The target is a DinB-like domain-containing protein from Bacillales. Its site is a mostly helical surface bordered by loops, with charged residues in the middle and nonpolar patches to either side.

Target sequence: MNAKELILLDLKETRRRFLKAVDGIPDEYLPWKPDAGALSIGHMIRHVLLHDYSWFMILTEQRLPTEEEKNPLWEVPYTSVQDEITHSSIYHEQFISYVESLDIADFASKLIQWPHRPIERYLGDALERKSYHDAVHTGQLLQYLRMLQLDRPDIWD

The starting design, a 67-residue minibinder with two helices: GFSEEDISKYYKDVRKFVKAQRLIRELIIKLLEKNPDGEFSESDEKLVEEALKKMEEIQKKFQEENQ

Folding the sequences together gives this model.
């Protein structure tokens, strides 16, 4: 297993586990949050699933999406968990296809300029940060489910 | 307050989950620095397999403790 295969495994497994964690959440819980400053369940799901689009723009164009690009994706009502998954699936496919197309030699040599910050990251580091991001929110979501006394699926199969 | 204390406790358990994921992240970054062509030795692949197993054990234990 080389670095590209390992990073792809990590990206796919963290997304698969996130999707298992959201599966079966009743849609009426989408507005729920533990306090006024927290992401709601619906917001957290959308944030994770559309992060693929934002990260793709950072890695390929070294910028964040514009308001015109963001608004049709982020500024829509929350209606169901399945809609969030369906709406976002093309961006996950785009991101994985992009990573599959990368030259492994670039992972430790190509620098990505981070938007709005004086930070550069090697491509491999930037890719792994995506998996880390998804895992952080998976942990948060599992904690939300515990607070609500909802079933917490076994995501480690 | 009672609500704030409960929220702080639940986020503490999240931080344990996040620490486990950092284990694999830091290893991947270190191995890319050591192996800039992205090809790992057999001993480095073994380290990756051990770290992935440990991460899953920690995360699974966290999930079980919060049942």
């Amino acid at each position: 297993m080389n670095a590209k295969e390992l990073i792809l495994l990590d990206l796919k497994e963290t997304r698969r586990r996130f999707l298992k964690a959201v599966d079966g959440i009743p849609d009426e819980y989408l507005p729920w949050k533990p306090d006024a400053g927290a992401l709601s369940i619906g917001h957290m799901i959308r944030h994770v699933l559309l992060h693929d689009y934002s990260w793709f723009m950072i890695l390929t164009e070294q910028r964040l999406p514009t308001e015109e690009e963001k608004n049709p994706l982020w500024e829509v009502p929350y209606t169901s968990v399945q809609d969030e998954i369906t709406h976002s699936s093309i961006y996950h496919e785009q991101f994985i296809s992009y990573v599959e197309s990368l030259d492994i030699a670039d992972f430790a040599s190509k620098l990505i300029q981070w938007p709005h910050r004086p930070i550069e990251r090697y491509l491999g580091d930037a890719l792994e940060r995506k998996s880390y991001h998804d895992a952080v929110h998976t942990g948060q979501l599992l904690q939300y489910l515990r607070m609500l006394q909802l079933d917490r699926p076994d995501i480690w199969d | 307050g009672f609500s704030e204390e409960d929220i702080s406790k639940y986020y503490k358990d999240v931080r344990k989950f996040v620490k486990a994921q950092r284990l694999i992240r830091e290893l991947i970054i270190k191995l890319l620095e050591k192996n800039p062509d992205g090809e790992f030795s057999e001993s480095d692949e073994k380290l990756v397999e051990e770290a992935l197993k440990k991460m899953e054990e920690i995360q699974k234990k966290f999930q079980e403790e919060n049942q």

All structures here are computed, as is the direction of each change in binding, and none has been checked by measurement.

The binder's first helix runs from the target's Met147, past Gly139 and Tyr132, to Leu6 and Ala3. Its second helix returns toward the target's Trp156. Each step mutates the best design so far.

We begin with Gln21Met + Glu45Val. The binder's Gln21, in the first helix, rests on the target's Tyr132 and Ala135, while its Glu45, in the second, hydrogen-bonds to the backbone of target Met1. The pair is predicted to be very damaging, and no reliable binding mode emerges. Valine's side chain cannot make that hydrogen bond, which may matter, but either mutation could be responsible.

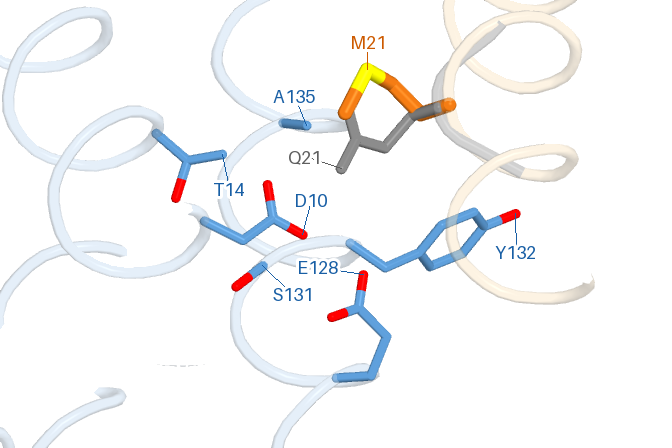
Gln21Met near the target's Tyr132 and Ala135, with the old side chain gray, the new one orange and target residues blue. Throughout, dashed lines are the polar contacts of just the one model drawn; only those that persist from model to model count as bonds in the text.

Gln59Ile + Gln63Asp changes the second helix. Gln59 lies against the target's Trp156, and Gln63 hydrogen-bonds with the target's Arg152, Pro153 and Trp156. Predicted binding is greatly reduced, and the binder's placement becomes uncertain. The shorter aspartate may miss those partners and be repelled by the target's Asp154, though its effect cannot be separated from the isoleucine's.

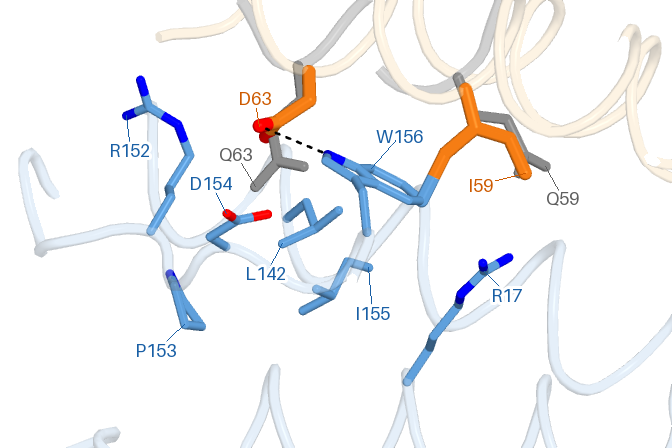
Gln59Ile + Gln63Asp beside the target's Arg17 and the stretch from Arg152 to Trp156.

Tyr10Leu replaces a first-helix ring that sits against the target's Gln143, Arg146 and Met147. The variant underperforms badly in silico and has no dependable docked position. Leucine keeps the nonpolar character, so this patch probably needs something more, such as tyrosine's reach, flat face or hydroxyl.

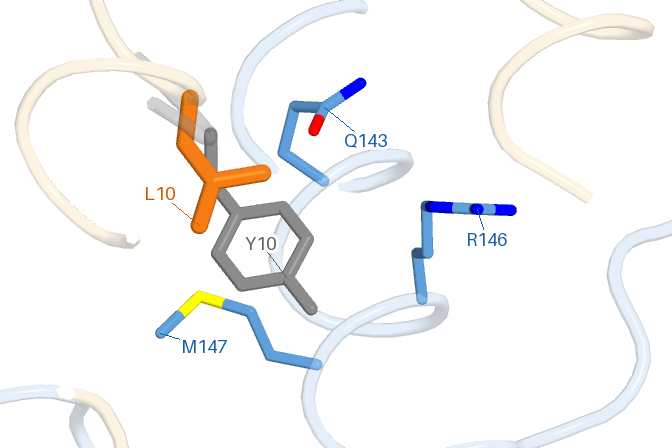
Tyr10Leu with the target's Gln143, Arg146 and Met147.

Midway along the same helix, Arg22Met alters a residue that leans on the target's Tyr132. Predicted affinity is lower. Methionine still touches the ring, but the binder's Arg25 loses its hydrogen bond to the backbone of target Asp125. Arginine's flat, charged tip may suit the aromatic partner better, or help position the helix.

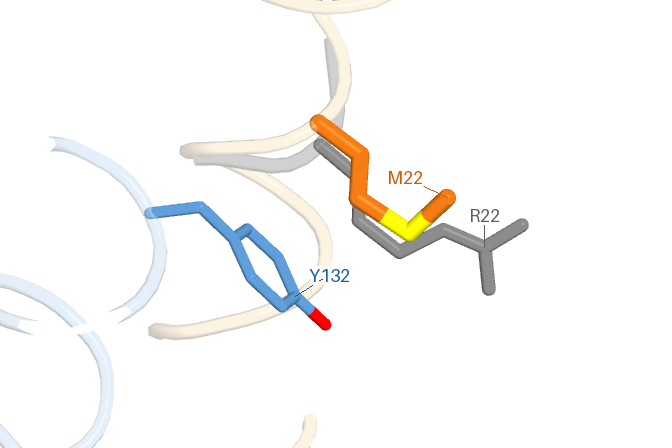
Arg22Met next to the target's Tyr132.

Asp13Pro changes a first-helix residue with no consistent target contact. It is predicted to be advantageous and is carried forward. Proline makes no regular contact either, and although the binder's Gln67 now meets the target's Arg152, the contacts do not really explain the gain. Proline usually disturbs a helix, so a local change of shape could be involved, as could removal of the charge.

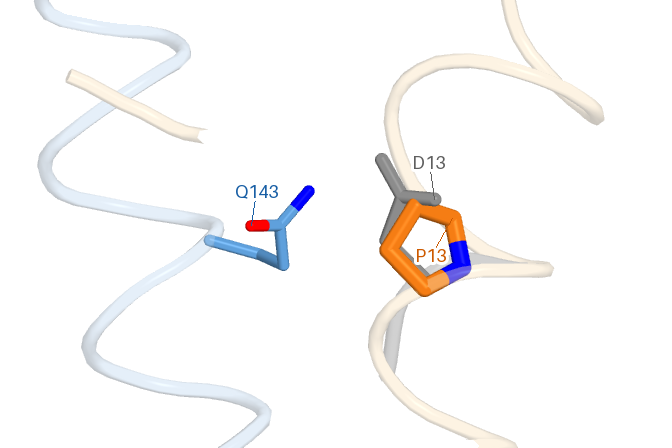
Asp13Pro with the target's Gln143.

The next step is Val14Leu + Gln63Lys. In the first helix, Val14 covers the target's Gly139, Gln140 and Gln143; in the second, Gln63 hydrogen-bonds to the target's Trp156 and Pro153 backbone. Predicted binding is greatly improved, and both mutations join Pro13 in the best design so far.

Leucine covers the same residues as valine, perhaps better filling the space over a glycine, which has no side chain. Lysine lies along the target's Trp156 and forms a salt bridge with its Asp154. Farther off, the binder's Arg25 gains a salt bridge to the target's Asp10 and is no longer close to the like charge of target Arg121. This step alone cannot divide the credit.

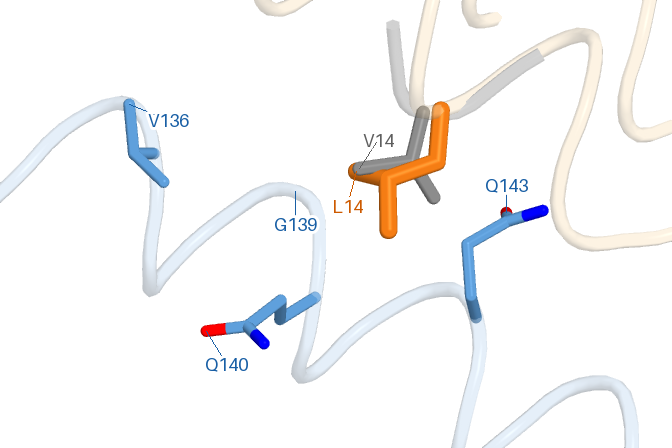
Val14Leu among the target's Val136, Gly139, Gln140 and Gln143.

Leu14Val takes the leucine off the target's Gly139, Gln140 and Gln143 while keeping the binder's Lys63. The reversal is expected to reduce affinity sharply, and the complex is no longer modelled with confidence. Leucine therefore matters in this background, plausibly through its longer reach and greater helix propensity. Whether lysine helps in its own right remains open.

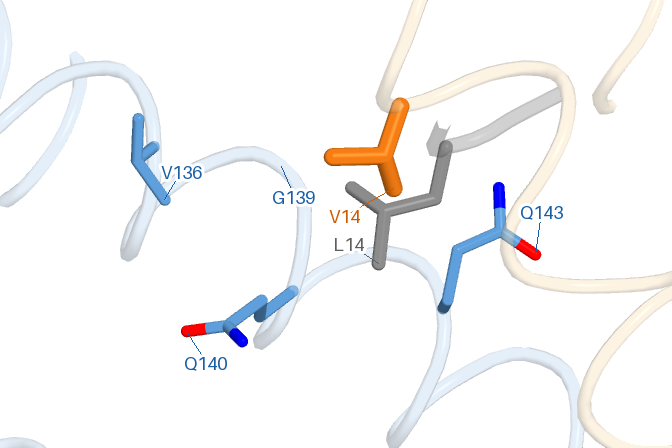
Leu14Val facing the target's Gly139, Gln140 and Gln143.

Tyr10Leu + Lys16Thr combines two first-helix mutations. The binder's Tyr10 now has a backbone hydrogen bond with the target's Gln143 and touches its Arg146 and Met147, whereas Lys16 has no lasting target partner. Predicted affinity is far lower, with no well-defined complex. Since Tyr10Leu was harmful alone, loss of the ring is the likelier cause.

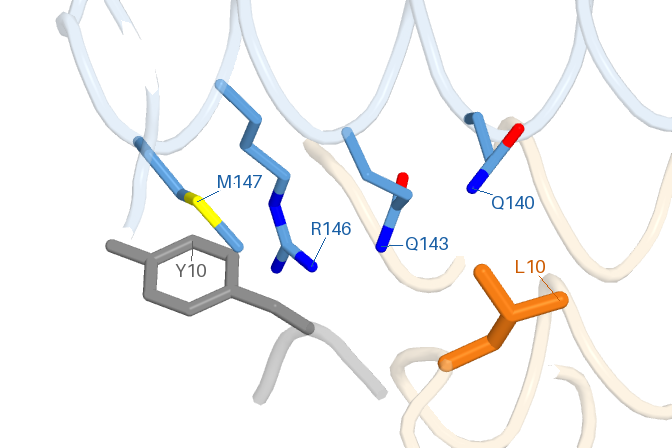
Tyr10Leu, laid onto the earlier design's pose, with the target's Gln143, Arg146 and Met147.

Tyr10Leu + Phe62Tyr pairs the same tyrosine replacement with a change to a second-helix ring nestled against the target's Gly139, Leu142, Gln143 and Trp156. This is predicted to be severely damaging, and the binder cannot be placed reliably. Burying a new hydroxyl could be costly, but the missing Tyr10 may be explanation enough.

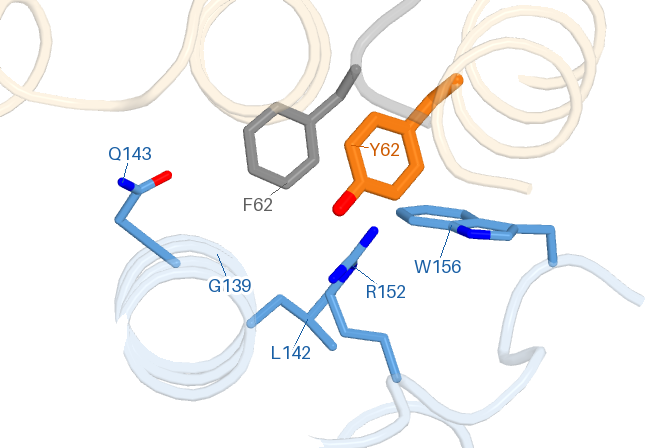
Phe62Tyr among the target's Gly139, Leu142, Gln143 and Trp156.

In Ile28Val + Asp37Asn, the first-helix isoleucine starts out against the target's Glu128, and the loop aspartate only grazes the target's Ile104. The pair underperforms in silico by a wide margin. Valine touches the target's Leu6, Ile7 and Glu128, and asparagine stays peripheral. The binder's Arg25, however, trades its salt bridges with target Asp10 and Glu128 for one with Asp125, close to the target's positive Arg129. That rearrangement may be the cost, though neither mutation is tested alone.

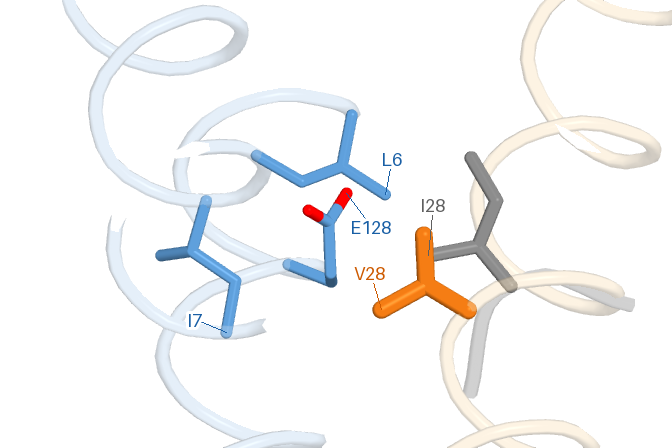
Ile28Val with the target's Leu6, Ile7 and Glu128.

Ile28His changes only that isoleucine beside the target's Glu128. Predicted binding is much reduced. Histidine touches the target's Leu6 and Glu128 and hydrogen-bonds to its Asp10, but the binder's Leu52 leaves target Met1 and Leu6, and its Arg25 leaves target Ser131. A new hydrogen bond apparently does not make up for a polar ring disturbing the surrounding fit.

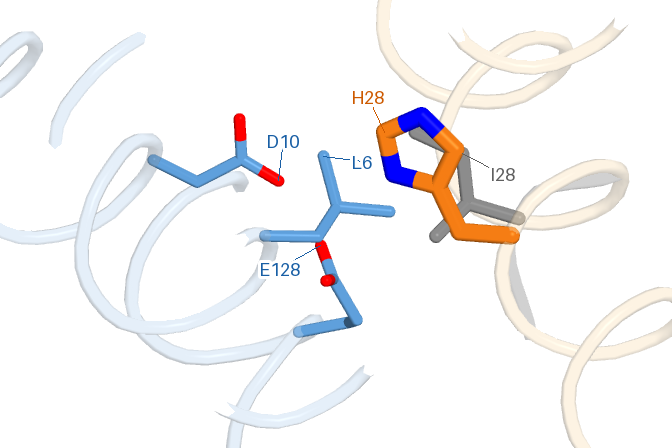
Ile28His with the target's Leu6, Asp10 and Glu128.

Ile29Leu + Gln59Phe involves both helices. Ile29 contacts the target's Asp125 and Glu128, while Gln59 now hydrogen-bonds to the target's Arg17 as well as touching its Trp156. Together the mutations are expected to reduce affinity substantially. Leucine keeps only the Asp125 contact; phenylalanine meets both of glutamine's partners but loses the hydrogen bond. The binder's Arg25 also gives up its bridge to target Asp10, and any of these losses could contribute.

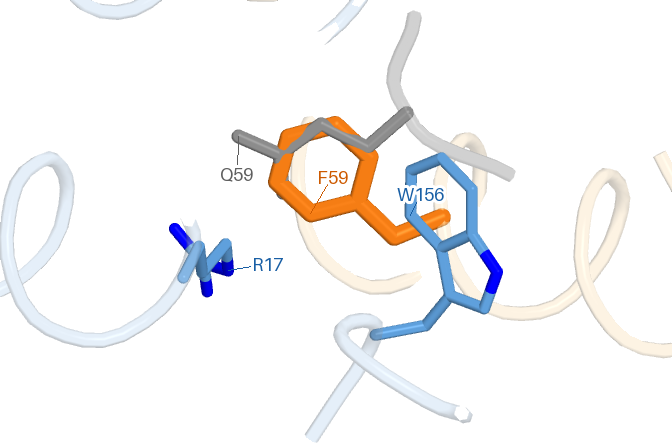
Gln59Phe, from the paired mutation, with the target's Arg17 and Trp156.

Gln59Phe is then made alone, replacing the glutamine at the target's Arg17 and Trp156. Predicted affinity is again far lower, so this mutation suffices for a large loss. The ring touches both residues, and the binder's Phe17 gains contact with target Ala135 and Thr138. Yet the hydrogen bond is gone, as is the bridge from binder Arg25 to target Asp10, which suggests that extra nonpolar contact cannot replace these polar links.

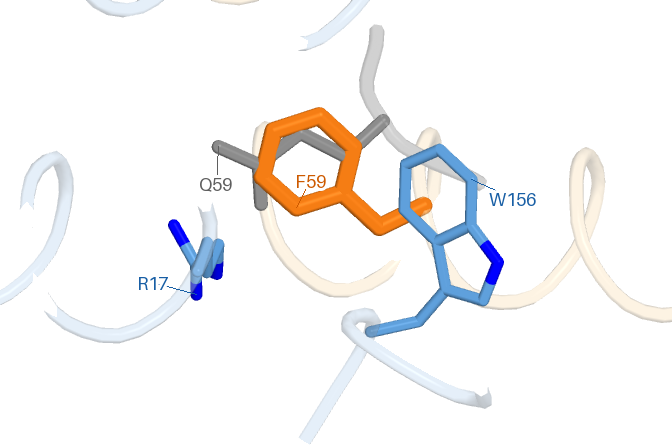
Gln59Phe alone, beside the target's Arg17 and Trp156.

Tyr10Leu + Ile29Leu alters both ends of the first helix, the tyrosine at the target's Gln143, Arg146 and Met147 and the isoleucine at its Asp125 and Glu128. The variant strongly underperforms in silico, with no convincing bound arrangement. This fits a continuing need for tyrosine and says little about Ile29Leu itself.

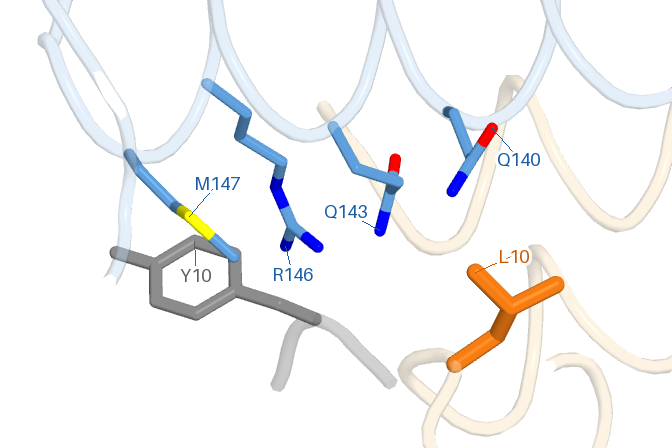
Tyr10Leu superimposed on the earlier design's pose, near the target's Gln140, Gln143, Arg146 and Met147.

Tyr10Met + Arg22Thr replaces the same tyrosine and the arginine resting on the target's Tyr132. The combination is predicted to be highly damaging and leaves the docking unresolved. Flexible methionine may be a poor substitute for a ring, and threonine is short and ill suited to helices, so both are suspects.

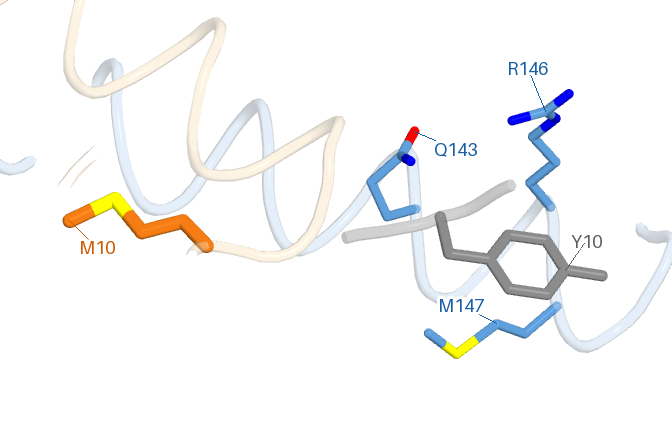
Tyr10Met, laid onto the earlier design's pose, with the target's Gln143, Arg146 and Met147.

Tyr10Leu by itself now removes the ring from the target's Gln143, Arg146 and Met147 in the best design so far. Predicted binding is greatly reduced, and no trustworthy pose remains. The retained mutations evidently do not compensate for the tyrosine, and this mutation could by itself account for the outcomes of the pairs that contained it.

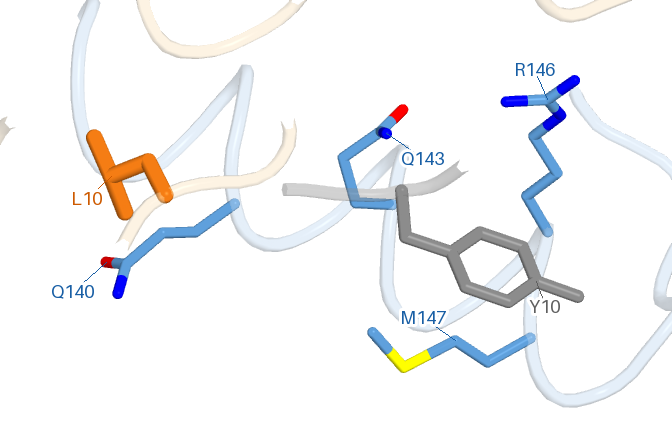
The single Tyr10Leu mutation on the earlier design's pose, with the target's Gln140, Gln143, Arg146 and Met147.

The best design overall carries Asp13Pro + Val14Leu + Gln63Lys. It far outperforms the start in silico, and its interface is predicted with confidence.

Final sequence: GFSEEDISKYYKPLRKFVKAQRLIRELIIKLLEKNPDGEFSESDEKLVEEALKKMEEIQKKFKEENQ

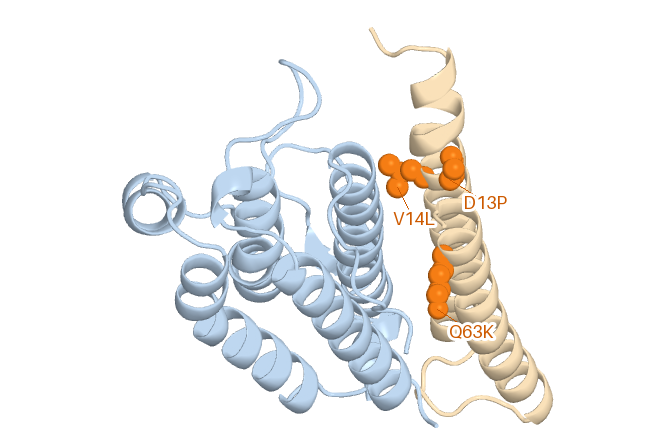
The whole final complex, with the target pale blue, the binder pale orange and the side chains from Asp13Pro + Val14Leu + Gln63Lys as orange spheres.

The predictions favor a binder with tyrosine at position 10, against the target's Arg146 and Met147, and leucine at 14, over the target's Gly139. They prefer arginine at 22 on target Tyr132, isoleucine at 28 beside target Glu128, and a hydrogen-bonding glutamine at 59 for target Arg17. Proline at 13 helps without a clear contact. Lysine at 63 complements the target's Asp154, though its own benefit is unproven. The binder's Arg25 is never mutated, but its salt bridge to target Asp10 appears with the large gain and vanishes in several large losses, so it looks worth preserving.

The changes to avoid, by these predictions, are leucine at binder position 10, valine at 14, methionine at 22, histidine at 28 and phenylalanine at 59. This surface appears to reward nonpolar side chains of a fitting shape alongside intact polar links, and added contact is a poor bargain when it displaces those links.